An aspartate, its charged side chain set between two leucines on a loop, was the most distinctive residue of this site. The target was a lipoyl-binding domain-containing protein from Pirellulaceae, and the binder was an antibody Fv. Every structure here was predicted, and every verdict on binding was computed from those models rather than measured.

The target sequence was: MPHVPLLLADLDLGDIPVLACSWLADQGSRVVEGDRLLEVVAGEVSVDLAAPASGRLVQRCVGPEEPLAIGQVLAVILTGDELS

The antibody began as: VH: EVQLQESGPSLVKPSQTLSLTCSVTGDSVTNNRWSWIRKFPGNKLEYMGYILPSGATVYHPSLKSRISITRDTSKNQYYLQLNSVTTEDTATYYCASDSSFVWGAGTTVTVSS VL: DIVLTQSPATLSVTPGDSVSLSCRASQSVDDELHWYQQKSHESPRLLIKYATTRGSGIPSRFSGSGSGTDFTLSINSVETEDFGMYFCQQTYKAISTFGGGTKLEIK

Computed backbone of the complex, before any changes:
Amino acid sequence: MPHVPLLLADLDLGDIPVLACSWLADQGSRVVEGDRLLEVVAGEVSVDLAAPASGRLVQRCVGPEEPLAIGQVLAVILTGDELS
Amino acid sequence: EVQLQESGPSLVKPSQTLSLTCSVTGDSVTNNRWSWIRKFPGNKLEYMGYILPSGATVYHPSLKSRISITRDTSKNQYYLQLNSVTTEDTATYYCASDSSFVWGAGTTVTVSS
Amino acid sequence: DIVLTQSPATLSVTPGDSVSLSCRASQSVDDELHWYQQKSHESPRLLIKYATTRGSGIPSRFSGSGSGTDFTLSINSVETEDFGMYFCQQTYKAISTFGGGTKLEIK
Repeated sequence: MPHVPLLLADLDLGDIPVLACSWLADQGSRVVEGDRLLEVVAGEVSVDLAAPASGRLVQRCVGPEEPLAIGQVLAVILTGDELS
Repeated sequence: EVQLQESGPSLVKPSQTLSLTCSVTGDSVTNNRWSWIRKFPGNKLEYMGYILPSGATVYHPSLKSRISITRDTSKNQYYLQLNSVTTEDTATYYCASDSSFVWGAGTTVTVSS
Repeated sequence: DIVLTQSPATLSVTPGDSVSLSCRASQSVDDELHWYQQKSHESPRLLIKYATTRGSGIPSRFSGSGSGTDFTLSINSVETEDFGMYFCQQTYKAISTFGGGTKLEIK
């Protein structure tokens, strides 16, 4: 499976709206599973979302202040042996 | 049966980084949520933040500029880093399983020159 | 932040007495209020979760009641092993808060 999406999982924040805030990795960069990729906010609470797999961050799908839903695709990582 | 054990230095100098390890047995650090909590002198408790199965981390607003919670699934451990500590960070630090309501024994960290 | 106010701060009792400890929240936390016991140099021990549910292995002399903003932990016939600190925790918000504690001590 060469493409792995970062999905917004349930963050245990209740019904507070979640908004994208800032990317912590550049599109095209190599990331390692667990690296922080995207900061989101819910009210005053800050959340760092982690890379679901190691590879190249090929697509950042959301921008600042965009409202987010559980299950939404936020990024795409190209996995495998490629340093593309 | 979940058990948690904190480890790390008992003395840290101001402006340095406090680094603690929580070793977990009886459950995987990739299941449910795992937290750090501290108890100040005078018995005030502060919930510092948690890490989720997805790897996402949630932090107390007052700490977000200097806290990091990470994990190592191969060792079944998760970690606390608190940067730029001051004497006000002197506390007993606990790791905890939020889903099972189990806490570690605690480790006392003093921040002093 | 949701403030949890525990009272009394200290409760001095003789074994065999029955006691009630109070935890009051600054806003409703529904049933997301939990009670712990902590003895010196030990881990906190869950007593009651979700206001009324005893934790595994917790003696029936411990019971919890309340919802919303007013919660009570009751200990029926205190035993010598019950001395220590008691505190409440709300998990209604993602970032929990705790009460200041009640110390239960032998008279």

Numbering ran sequentially along each chain, with no antibody scheme; residues called heavy or light belonged to the binder, and all others to the target. In the starting model that aspartate, D12, formed a salt bridge with heavy R33. Heavy Y50 hydrogen-bonded to the backbone of L11 and D12, while heavy T57 and Y59, in CDR-H2, paired backbone to backbone with a target strand at D48 and S46. Each mutant was built on, and compared with, the best design so far, the incumbent.

The first mutant, V to S at heavy position 58, ranked far lower. The valine had rested against target V47, and with serine no reliable complex emerged. A small polar group was presumably a poor partner for that hydrophobic surface.

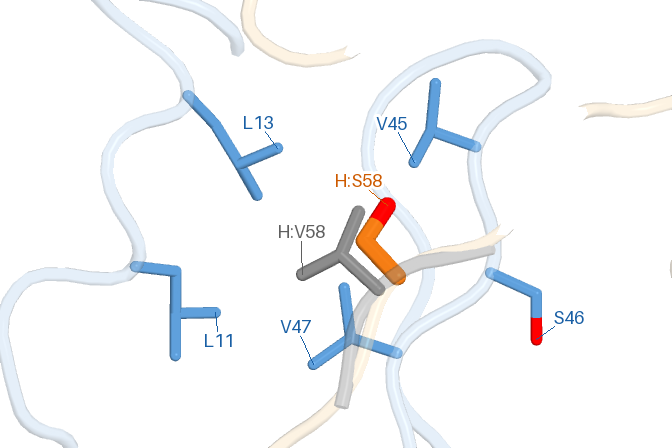
V to S at heavy position 58, overlaid on the earlier pose near target L13 and V47, with the old side chain gray, the new one orange and the target blue. Only one of the repeated predictions is pictured each time, with dashes for its possible hydrogen bonds; the text goes by what most predictions agree on, which may be fewer bonds.

V to I at heavy position 58 improved predicted binding and became the incumbent. With one more carbon, the side chain reached V45 as well as V47, and heavy K64 gained bonds to S46 and D48. These gains apparently outweighed losing the bonds from heavy R33 and Y50 to the aspartate's loop.

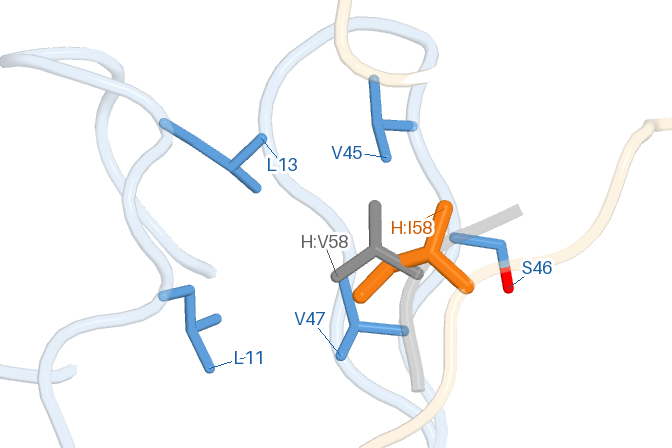
V to I at heavy position 58, beside target V45 and V47.

A to G at light position 94 was far superior by the score and was carried forward. Alanine had leaned on V45, whereas glycine, in CDR-L3, made a backbone hydrogen bond with L13. Heavy R33 and Y50 regained their bonds to the loop, although heavy I58 left V45. Removing the methyl group probably let the two backbones approach.

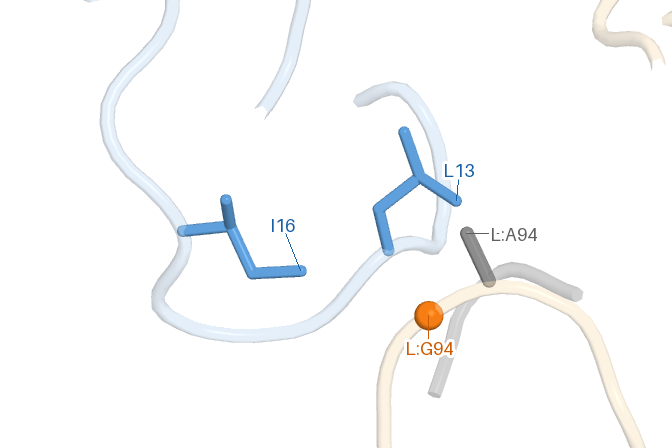
A to G at light position 94, near target L13 and I16, with the old binder overlaid on the new pose.

The next mutant combined L to K at heavy 52, T to S at heavy 57, K to L at light 93 and G to I at light 94. By the model it was far less likely to bind. The old residues had engaged L11, D48, I16 and L13 respectively; the new ones could not be placed with confidence, so no single swap could be blamed.

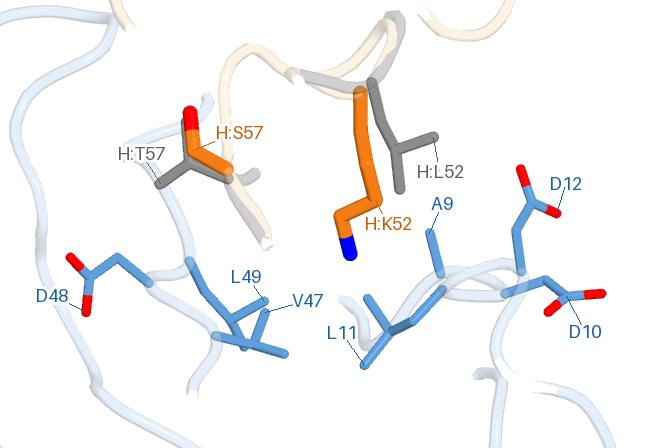
T to S at heavy 57 and L to K at heavy 52, overlaid on the earlier pose near target L11 and D48.

I to V at heavy position 58 left predicted binding essentially unchanged, and isoleucine stayed. Valine kept V47 but gave up L13, suggesting that the extra carbon mattered little once light G94 was present.

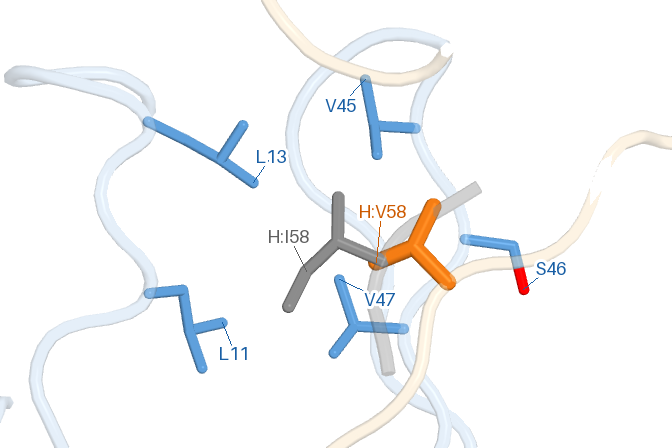
I to V at heavy position 58, beside target L13 and V47.

Then came G to Y at heavy 55, T to M at heavy 57, I to V at heavy 58 and E to K at light 32. This mutant ranked higher, and all four swaps entered the incumbent. Where glycine had only grazed the target, heavy Y55 lay against E33, G34 and A50 and made a backbone bond with A50. Heavy M57 kept the backbone bond to D48 and added packing against D48 and A50. Heavy V58 touched L13 and V47, as isoleucine had, and light 32 had no stable contact before or after. Fuller coverage of the strand was a plausible explanation.

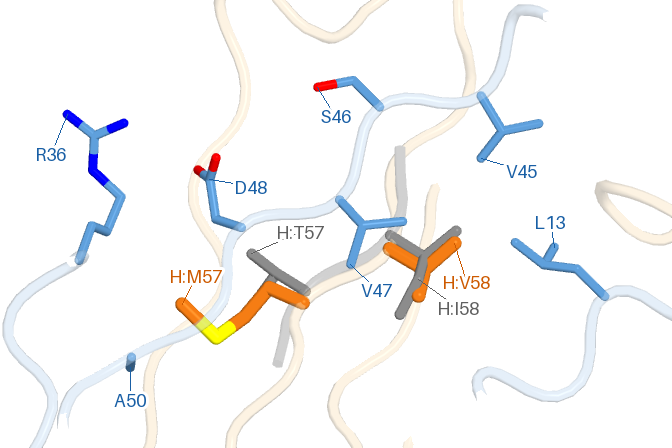
I to V at heavy 58 and T to M at heavy 57, along target V47, D48 and A50.

With G to L at light position 94, predicted binding was sharply reduced. Leucine touched L13 and V45, but the backbone bond to L13 disappeared, along with heavy Y50's bonds to L11 and D12. Bulk here seemed to push the target loop out of position.

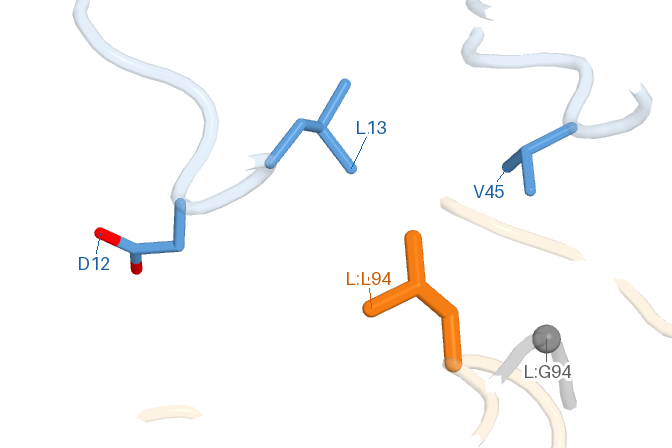
G to L at light position 94, near target D12, L13 and V45, with the old binder overlaid on the new pose.

Y to F at heavy 50, L to E at heavy 52, V to I at heavy 58 and G to T at light 94 together ranked far lower. Phenylalanine lacked the hydroxyl for bonding to the loop, glutamate only brushed L11, and threonine touched L13 without the backbone bond. Heavy R33's salt bridge went too. Isoleucine reached V45, but that apparently could not offset a loosened loop.

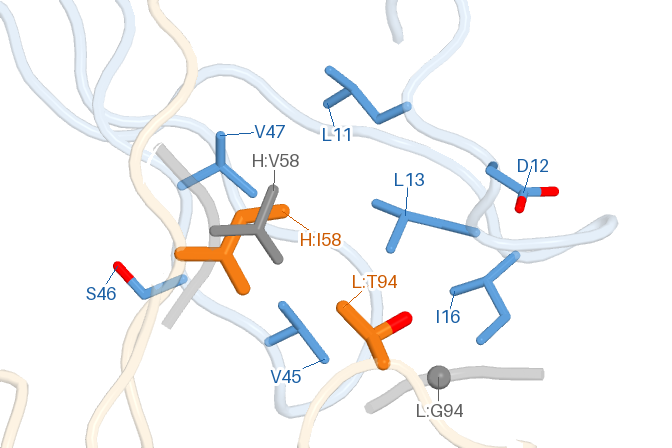
V to I at heavy 58 and G to T at light 94, among target L13, V45 and V47.

A mutant with A to V at heavy 56, V to S at heavy 58, Y to H at light 92 and G to V at light 94 was expected to be a much weaker binder. It gave no trustworthy pose. Heavy A56 and light Y92 had made only glancing contacts, so the earlier single swaps cast more suspicion on heavy 58 and light 94.

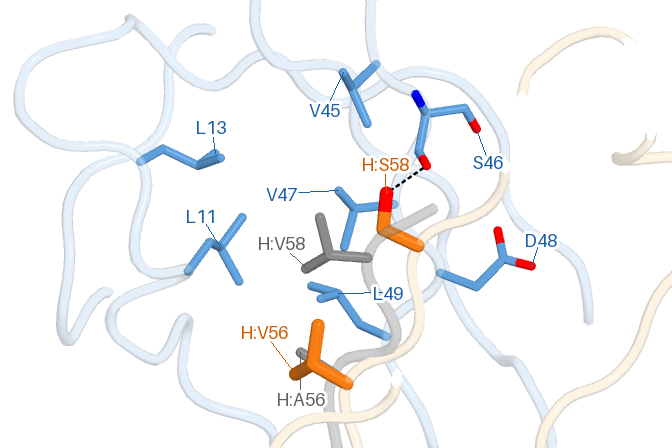
V to S at heavy 58 and A to V at heavy 56, near target L13, V47 and L49.

L to D at heavy position 52 was far inferior by the score. Leucine had nestled against L11; aspartate found no lasting partner, and heavy Y50 lost its hold on D12. A short, negative side chain probably suited neither L11 nor the acidic D10 and D12 flanking it.

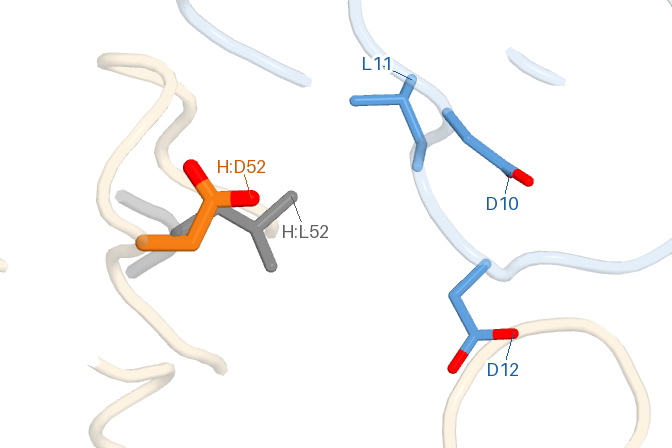
L to D at heavy position 52, beside target D10, L11 and D12.

R to F at heavy 33, Y to E at heavy 55, Y to D at heavy 59 and K to R at light 93 greatly reduced predicted binding. The original residues had contacted D12, A50, S46 and I16 respectively, and the mutant's placement was uncertain. Losing the salt bridge while bringing acids to an acidic target may have contributed.

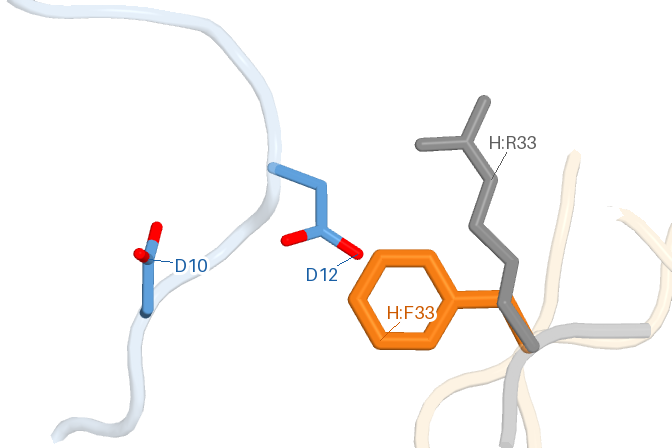
R to F at heavy 33, overlaid on the earlier pose near target D10 and D12.

Y to S at heavy position 55 ranked lower. Serine merely skimmed D48 and A50, giving up tyrosine's packing and its backbone bond to A50. The ring, it seemed, helped hold this stretch of backbone against the target.

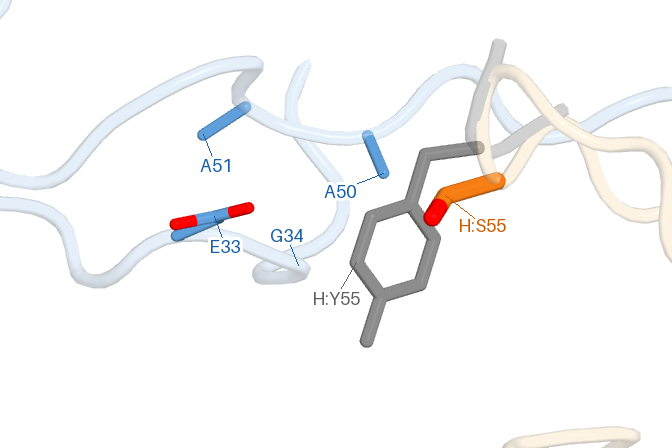
Y to S at heavy position 55, near target E33, G34 and A50.

Y to K at light position 92 ranked about level with the incumbent, which stayed. Both side chains scarcely reached G14, as one might expect at the rim of an interface.

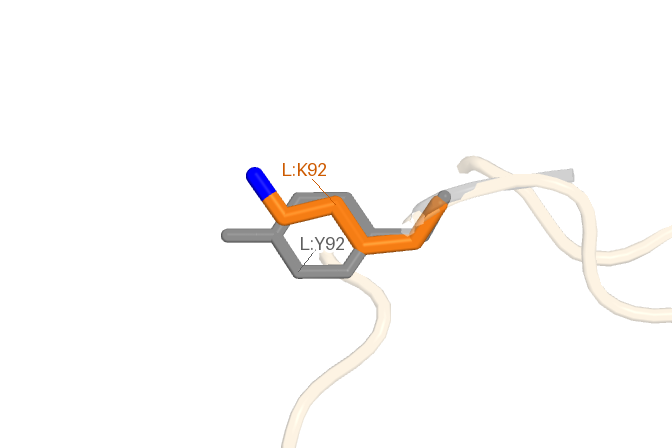
Y to K at light position 92, with no target residue close enough to draw.

Y to D at heavy 50, V to Q at heavy 58, Y to I at light 92 and G to F at light 94 made binding far less likely, by the model. Heavy 50 and light 92 fell out of contact, and light F94 sat on V45 without bonding to L13. Heavy Q58 still met V47, but heavy Y59 lost its bond to S46, so both loop and strand were affected.

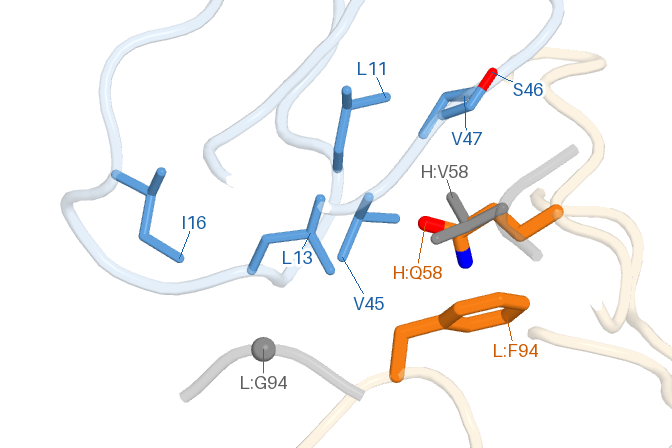
V to Q at heavy 58 and G to F at light 94, among target L13, V45 and V47.

After Y to F at heavy position 55, predicted binding was about the same, and tyrosine was retained. Phenylalanine let go of E33 but kept G34, A50 and the backbone bond, implying that the ring mattered more than the hydroxyl.

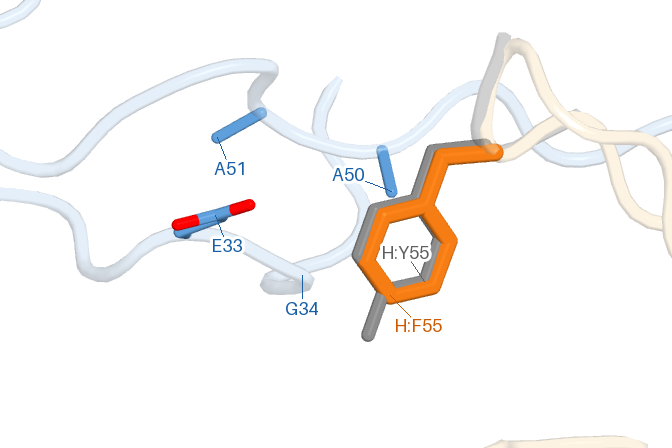
Y to F at heavy position 55, near target E33, G34 and A50.

Another mutant carried Y to W at heavy 55, Y to L at heavy 59, G to N at light 94 and I to V at light 95, and ranked far lower. Tryptophan covered the same residues as tyrosine, but the backbone bonds to A50, S46 and L13 all vanished, and light 95 no longer reached V45. The cost of each loss could not be separated.

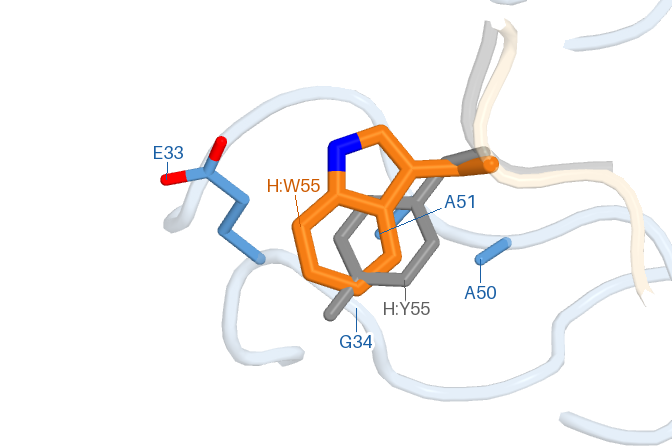
Y to W at heavy 55, near target E33, G34 and A50.

L to F at heavy 52, Y to N at heavy 59, G to A at light 94 and I to G at light 95 gave a design far inferior by the score. Where there had been contacts with L11, S46, L13 and V45, the model offered no dependable arrangement. Alanine at light 94 had already ranked well below glycine, though the other swaps could also have contributed.

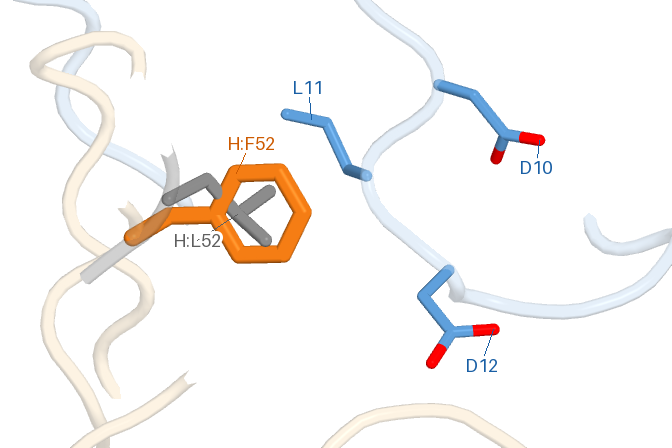
L to F at heavy 52, beside target D10, L11 and D12.

With L to N at heavy position 52, the antibody was expected to be a weaker binder. Asparagine only grazed D10 and L11, and heavy Y50 again lost D12. The drop was smaller than with aspartate, suggesting one penalty for losing hydrophobic packing and another for adding negative charge.

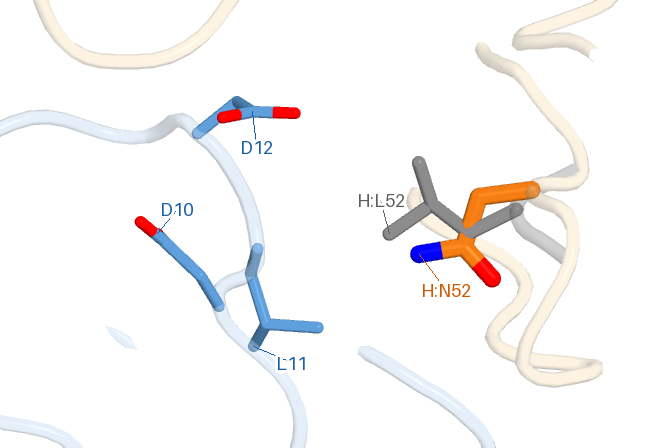
L to N at heavy position 52, beside target D10, L11 and D12.

The best design overall was therefore the sixth mutant, which ranked far above the start and had a confidently predicted interface. It carried G to Y at heavy 55, T to M at heavy 57, E to K at light 32 and A to G at light 94, with heavy 58 back at valine.

Its sequence was: VH: EVQLQESGPSLVKPSQTLSLTCSVTGDSVTNNRWSWIRKFPGNKLEYMGYILPSYAMVYHPSLKSRISITRDTSKNQYYLQLNSVTTEDTATYYCASDSSFVWGAGTTVTVSS VL: DIVLTQSPATLSVTPGDSVSLSCRASQSVDDKLHWYQQKSHESPRLLIKYATTRGSGIPSRFSGSGSGTDFTLSINSVETEDFGMYFCQQTYKGISTFGGGTKLEIK

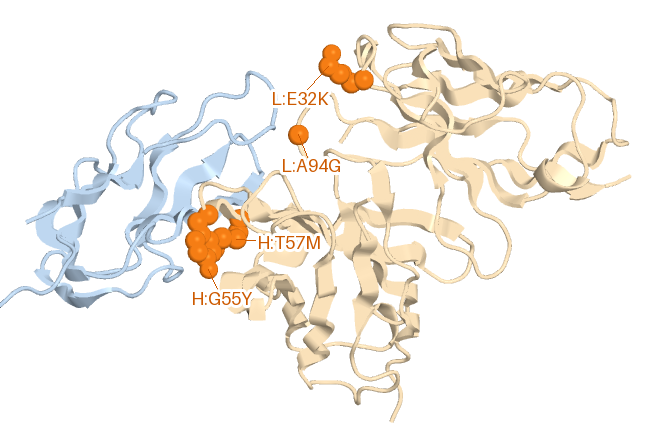
The whole final complex, with the target pale blue, the binder pale orange and the side chains that differed from the start as orange spheres.

The predictions favored a binder that held the target's loop and strand together. On the loop, that meant arginine at heavy 33 for D12 and tyrosine at heavy 50 for the backbone, although neither was swapped alone. It also meant hydrophobic leucine at heavy 52 against L11 and, most clearly, glycine at light 94 beside L13, flanked by light K93 on I16 and light I95 on V45.

Along the strand, the models favored backbone pairing through heavy 55, 57 and 59, with tyrosine or phenylalanine at heavy 55 and valine or isoleucine at heavy 58. Light 92 tolerated lysine about as well as tyrosine. The things to avoid were a side chain at light 94, a polar or especially an acidic residue at heavy 52, and a small polar one at heavy 55 or 58.